Editing a nanobody against ribosomal protein uL29

The target was large ribosomal subunit protein uL29 from an Armatimonadota bacterium.

Target sequence: MKPLKPEELRKLSLPELQQRLQQEMERLFQLRQNKAMRKLSDTASIRITRHNIARLHTIITEKQRAQKSA

Starting nanobody, numbered sequentially rather than by an antibody scheme: QVQLQESGGGLVQAGGSLRLSCAASGNISIIVIMGWYRQAPGKERELVASILSPTTTNYADSVKGRFTISRDNAKNTVYLQMNSLKPEDTAVYYCAAANLRSFLRGPDSAEDWDYWGQGTQVTVSS

Co-folded model of the target and the binder:
Amino acid sequence: MKPLKPEELRKLSLPELQQRLQQEMERLFQLRQNKAMRKLSDTASIRITRHNIARLHTIITEKQRAQKSA
Amino acid sequence: QVQLQESGGGLVQAGGSLRLSCAASGNISIIVIMGWYRQAPGKERELVASILSPTTTNYADSVKGRFTISRDNAKNTVYLQMNSLKPEDTAVYYCAAANLRSFLRGPDSAEDWDYWGQGTQVTVSS
């Protein structure tokens, strides 16, 4: 699993970004369940997914602000 | 401000069923996850079930296969269907909700949830 790059995300539409955000949130939810239930320790995936969610949120906010300022 | 109101608790015989409801009101758009906790006398509050989306849920091992969490988006209401109830399920059940920031921190501890209902008593007699 790789970190999401801001330049690639900025090419996406707001609906596409919101869908991707939901997907990353569901992934984080499941990664935490796996860790809690088993010794499977994918801490790198958890960390990367948390970063992806934060980055998506920032870019979504930027696009929403750009739409309202126009 | 988010307000959570539980209902549906009561007394039931072992093997019976109850359905708890939690209605959310106020600034509900900031809520990303909801769940149910319970607290038996003399014990710590424990997570029973949580729901991120209609297809994405988590359950405590002690309730898997017996309890089902669900959500009605039109009514902003989360349900806990409790089947095959045991005396060990006796507790005050609390509805909880969290925003994105709290979700990112981790949903494993009671401190990680932003909003709580007042609780509803469930008593299971043998």

Every structure and binding outcome here was predicted by computation, not measured.

The first step combined S53R in the nanobody's CDR2 with F103I in its CDR3, and the result was a large predicted loss. Ser53 had made a hydrogen bond to the target's Glu26. Phe103 had rested on target Met25, Leu28 and Phe29, with a backbone hydrogen bond to Arg32. The edited nanobody could not be placed reliably, so there were no new contacts to interpret, and either edit could have been responsible.

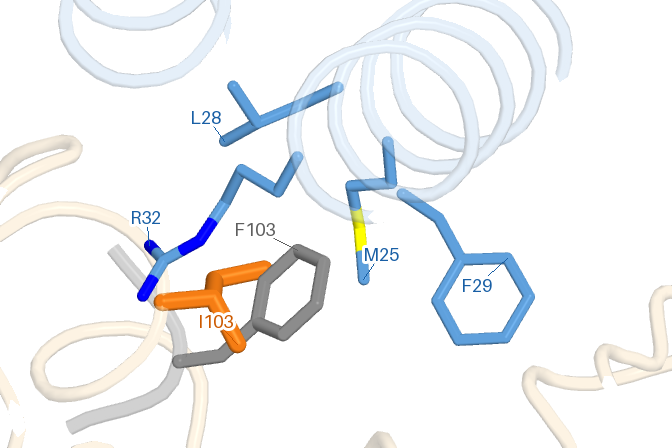
The F103I edit is shown with the old side chain in gray, the new one in orange, and target Met25, Leu28, Phe29 and Arg32 in blue. Each close-up shows one of several predicted models, with close polar atoms joined by dashes; the description keeps to bonds found in a majority of the models.

The second step, again from the starting design, paired V32F in CDR1 with R105W in CDR3 and was predicted to destabilize the complex severely. Val32 had leaned against target Met25, while Arg105 had only grazed target Arg32. No trustworthy binding arrangement emerged. One of the bulky aromatic rings may have lacked room, but neither was tested alone.

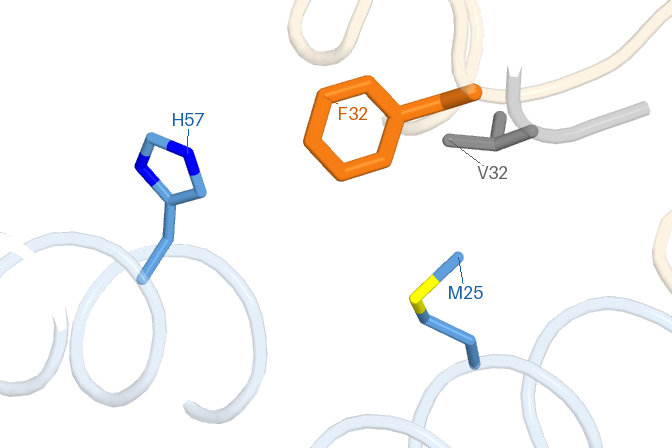
The V32F edit is shown with target Met25 and His57.

Next came P107M in CDR3, which was predicted to be beneficial. Pro107 had just brushed target Arg32, and Met107 made no lasting contact with the target. Nearby, however, the nanobody's Leu104 gained packing against target Arg50. Proline restricts the backbone, so replacing it may have let the loop settle more comfortably. This became the best design so far, and P107M was carried forward.

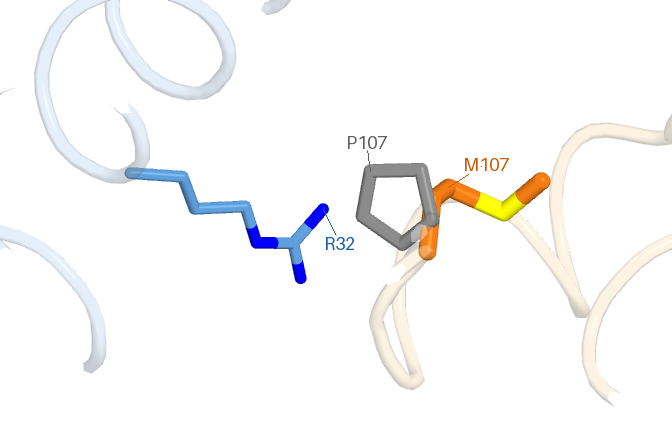
The P107M edit is shown with target Arg32.

Step four, N58L in CDR2 with F103H in CDR3, underperformed badly in silico. Leu58 lay against target Phe29 and Gln33 but lacked Asn58's hydrogen bond to Gln33. His103 still met target Met25, Leu28 and Phe29, and it hydrogen-bonded to the backbone of Met25, while the backbone bond to Arg32 disappeared. A smaller, more polar ring may have suited that hydrophobic patch poorly, though its effect could not be separated from that of N58L.

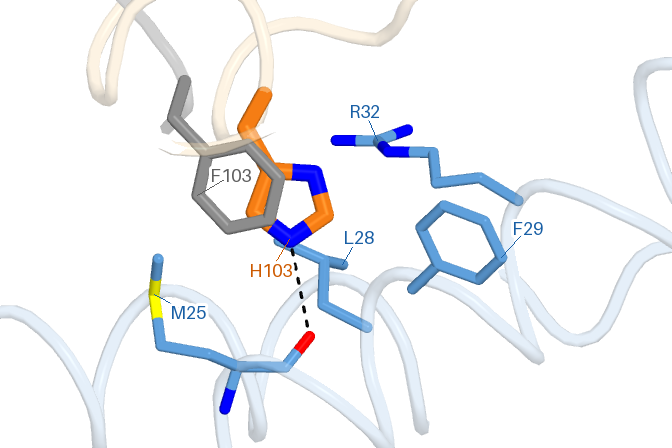
The F103H edit is shown with target Met25, Leu28, Phe29 and Arg32.

In step five, a design with L52F and T56E, both in CDR2, was predicted to bind more weakly. Phe52 kept leucine's contacts with target Met25, Glu26 and Phe29 and reached Gln22 as well. Glu56, like the threonine before it, touched target Glu26 and Phe29, and it added packing and a hydrogen bond with Gln30. But it also put a negative charge beside Glu26, which lost its hydrogen bond from the nanobody's Ser53. Those costs plausibly outweighed the added contacts.

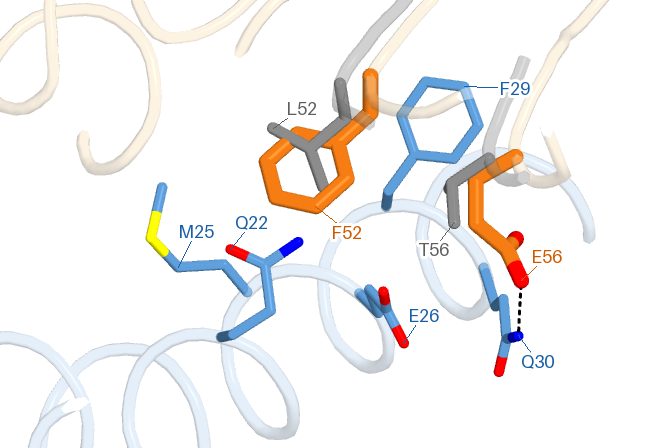
The L52F and T56E edits are shown with target Gln22, Met25, Glu26, Phe29 and Gln30.

Step six, N58H alone, was predicted to be neutral. Asn58 had touched target Phe29 and hydrogen-bonded to Gln33, whereas histidine packed against both without the bond. This suggested that the hydrogen bond was dispensable when a suitable side chain filled the space. The edit was not kept.

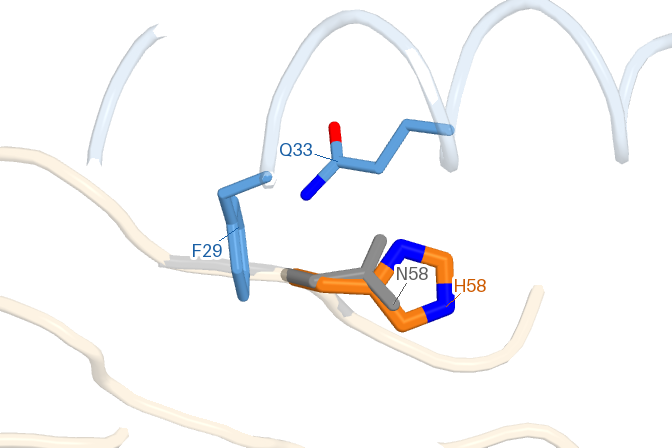
The N58H edit is shown with target Phe29 and Gln33.

Step seven made the single CDR2 edit L52W, which was predicted to be strongly deleterious. Leu52 had fitted against Met25, Glu26 and Phe29 along a target helix, and with tryptophan there the nanobody found no convincing position. The large, rigid indole was probably too much for a space that accommodated leucine.

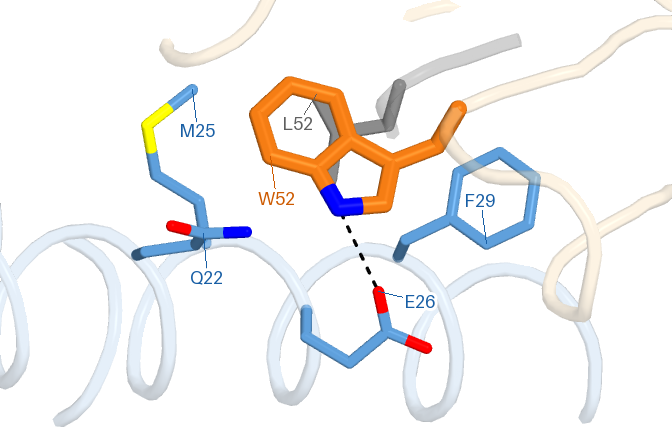
The L52W edit is shown with target Gln22, Met25, Glu26 and Phe29.

Step eight tried L52R at the same position and gave a large predicted loss. Arginine could in principle have paired with target Glu26, but no dependable complex was modelled. Leucine had also covered target Met25 and Phe29, and burying a long, charged side chain against those nonpolar neighbors was likely to be costly.

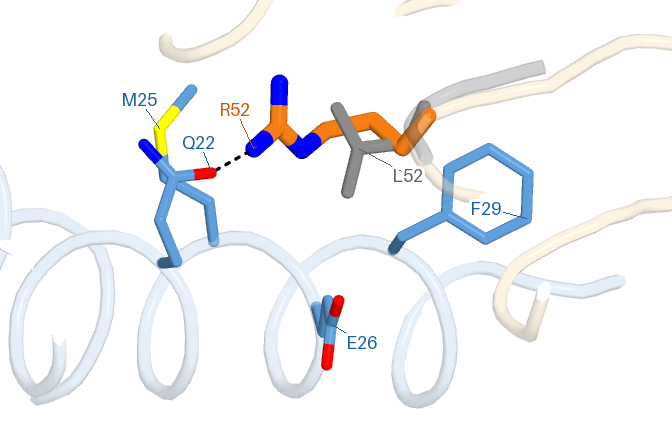
The L52R edit is shown with target Gln22, Met25, Glu26 and Phe29.

In step nine, I33V in CDR1 and F103I in CDR3 were together predicted to destabilize the complex greatly. Ile33 and Phe103 had both pressed on target Phe29, with Phe103 also covering Met25 and Leu28. The new placement was too uncertain to read, but shrinking both side chains may have left this patch underfilled. F103I had now featured in two large predicted losses, though never on its own.

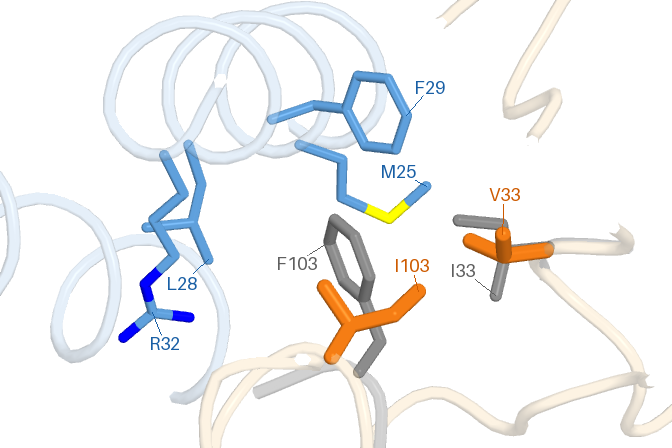
The F103I and I33V edits are shown with target Met25, Leu28, Phe29 and Arg32.

Step ten joined L52Y in CDR2 to L104W in CDR3, and it underperformed the best design so far in silico. Tyr52 kept the same target neighbors as leucine. Trp104 still lay against target Arg50 and Ile53 and now reached Leu28, but of Leu104's backbone hydrogen bonds to Arg32 and Arg50, only that to Arg32 survived.

The whole nanobody also shifted. Its Leu47 met target Met37, and its Ser50 met target Phe29 and Gln33. Meanwhile its Val32 and Leu100 left target Met25, and its Ser53 lost the bond to target Glu26. The added bulk seemed to have pushed it into a less favorable fit.

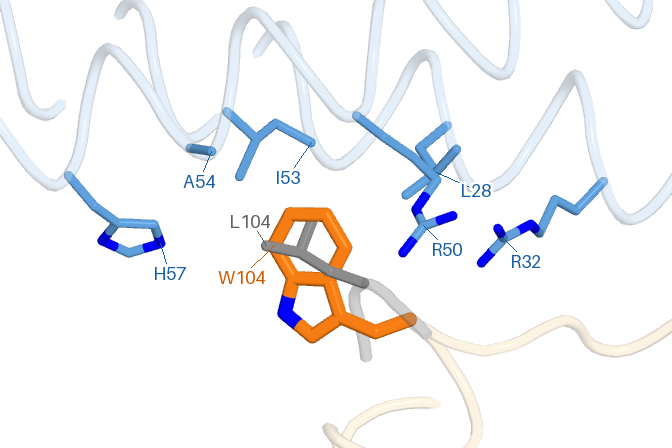
The L104W edit is shown with target Leu28, Arg32, Arg50, Ile53, Ala54 and His57.

Step eleven introduced T55R and T56S in CDR2, and this design was predicted to bind more tightly. Position 55 had no persistent target contact as either threonine or arginine. Ser56 stayed against target Phe29 but gave up threonine's contact with Glu26. Removing a methyl group may have eased crowding, or the added positive charge may have helped from a distance, but the contacts did not settle which edit mattered. Both joined P107M in the best design so far.

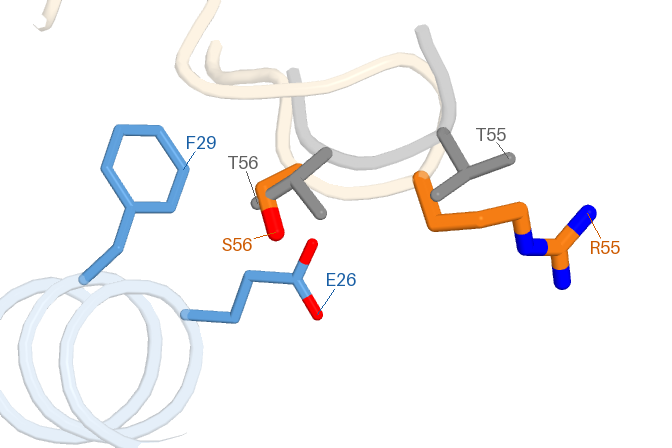
The T56S and T55R edits are shown with target Glu26 and Phe29.

Step twelve, N58G in CDR2 with R105D in CDR3, was a predicted loss. By now Asn58 packed against target Phe29 and Gln33, and glycine, having no side chain, scarcely reached them. Arg105 had only skimmed target Arg32 and Arg50, whereas Asp105 formed a salt bridge with Arg50. That attractive pairing apparently did not make up for the lost packing, or perhaps for the flexibility that glycine added.

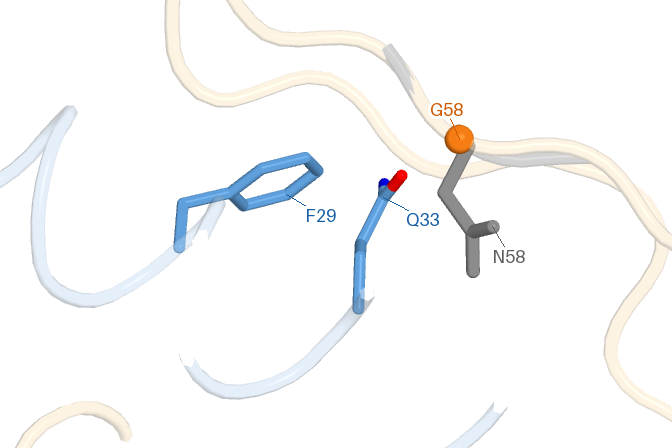
The N58G edit is shown with target Phe29 and Gln33.

In step thirteen, W113Y in CDR3 was predicted to be deleterious. Neither ring made sustained contact with the target, so the contacts did not explain the result. One possibility was that tryptophan helped support the loop from within the nanobody.

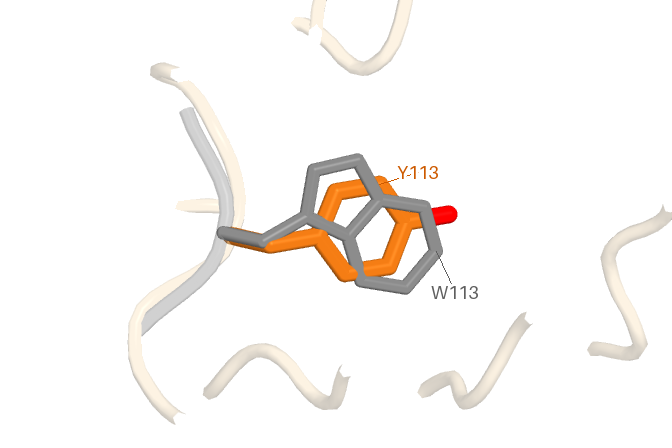
The W113Y edit is shown, with no target residue close enough to draw.

Step fourteen combined N58G with L100V in CDR3, a pair predicted to destabilize the complex. Gly58 again made only glancing contact with target Phe29 and Gln33. Leu100 had spanned target Met25, Ile53 and His57, but the shorter valine lost Met25 and hardly reached the others. Both edits withdrew packing, so both may have contributed.

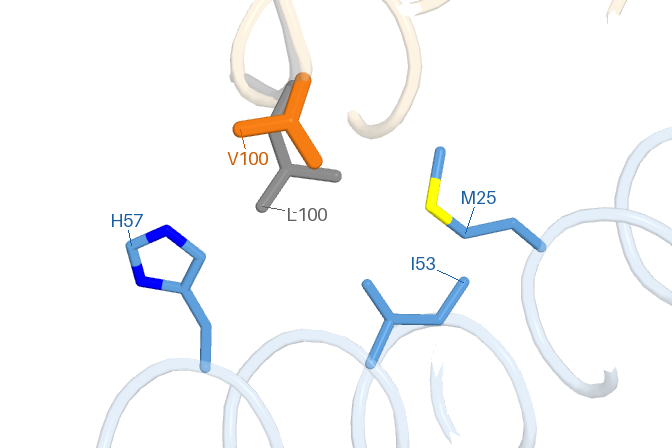
The L100V edit is shown with target Met25, Ile53 and His57.

Step fifteen placed S109R and A110P in CDR3, with essentially no predicted change. Neither position engaged the target consistently, before or after. This stretch of the loop appeared to tolerate a new charge and a stiffer backbone together, but the edits were not carried forward.

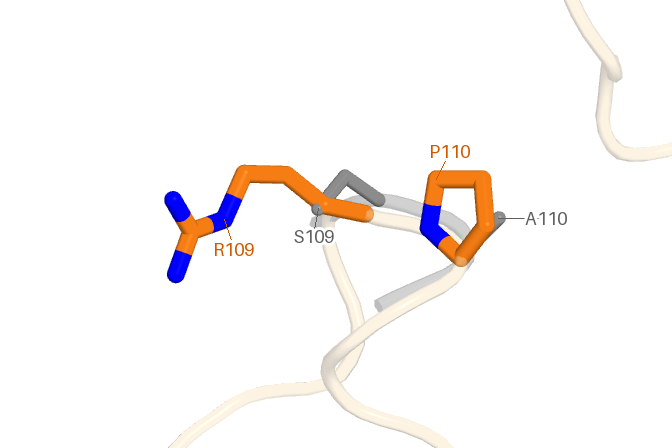
The S109R and A110P edits are shown, with no target residue near enough to include.

Step sixteen, L104D with R105E in CDR3, underperformed in silico. Asp104 retained the backbone hydrogen bonds to target Arg32 and Arg50, and it lay against Arg50 and formed a salt bridge with it, but leucine's contact with target Ile53 was gone. Glu105, like arginine, merely brushed the two target arginines. Elsewhere, the nanobody's Asn58 lost its packing on target Gln33. As in step twelve, a new salt bridge seemed insufficient to repay lost packing.

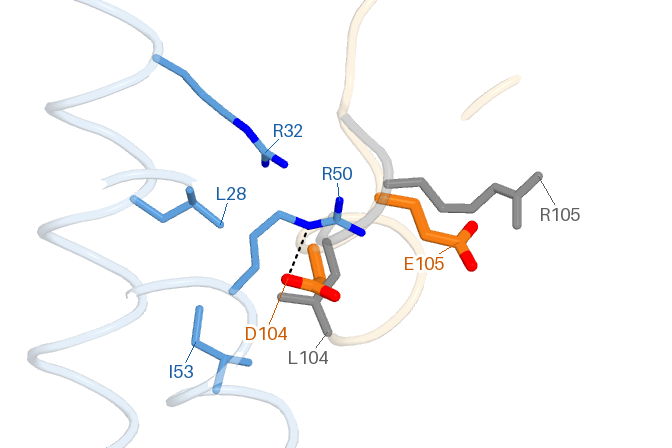
The L104D and R105E edits are shown with target Leu28, Arg32, Arg50 and Ile53.

Step seventeen, N99T in CDR3, was predicted to be neutral. One small polar side chain replaced another, and neither held on to the target, which was consistent with the lack of effect. The best design so far stayed as it was.

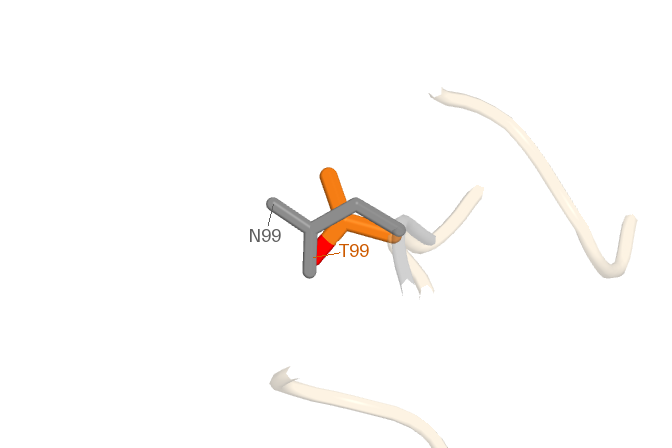
The N99T edit is shown, with no target residue close enough to draw.

Step eighteen paired N99T with S109R and performed about the same as the best design so far in silico. Both CDR3 positions remained without stable target contacts. Each edit had already appeared in a neutral step, and combining them revealed no hidden benefit, so neither was kept.

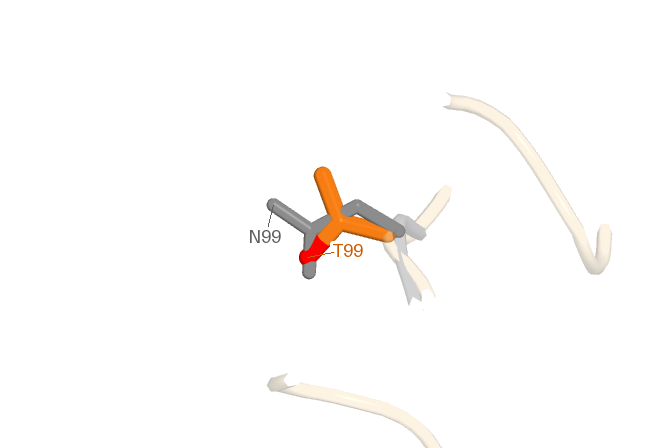
The N99T edit from this pair is shown, with no target residue near enough to include.

The best design overall was therefore the one from step eleven, carrying T55R, T56S and P107M. It far outperformed the starting nanobody in silico, and its interface was predicted with moderate confidence.

Final sequence: QVQLQESGGGLVQAGGSLRLSCAASGNISIIVIMGWYRQAPGKERELVASILSPRSTNYADSVKGRFTISRDNAKNTVYLQMNSLKPEDTAVYYCAAANLRSFLRGMDSAEDWDYWGQGTQVTVSS

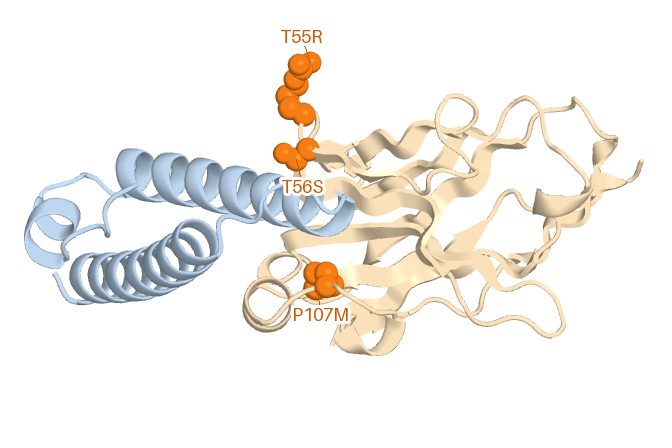
The whole final complex is shown with the target in pale blue, the nanobody in pale orange, and the side chains that differ from the start as orange spheres.

So what did this target want from a binder? The predictions favored closely fitted hydrophobic side chains over its helical surface. Around target Met25, Leu28 and Phe29, that meant the nanobody's Val32 and Ile33, a medium-sized Leu52 and an aromatic Phe103. Toward target Ile53 and His57, it meant leucine's reach at position 100, with Leu104 also covering Ile53. Of these positions only 52 was edited alone, so the other preferences were less certain.

Around that core, the predictions favored keeping Ser53's hydrogen bond to target Glu26 and the backbone hydrogen bonds from CDR3 to target Arg32 and Arg50. Nanobody position 58 did best with asparagine or histidine against target Phe29 and Gln33. The predicted gains came from the margins, through methionine in place of Pro107 and a small Ser56 accompanied by Arg55, and Trp113 was worth keeping despite making no steady contact.

The predictions argued against bulky or charged residues at nanobody position 52, and against combinations that shortened the packing side chains, put an acid beside target Glu26, or gave up packing while gaining a salt bridge to target Arg50.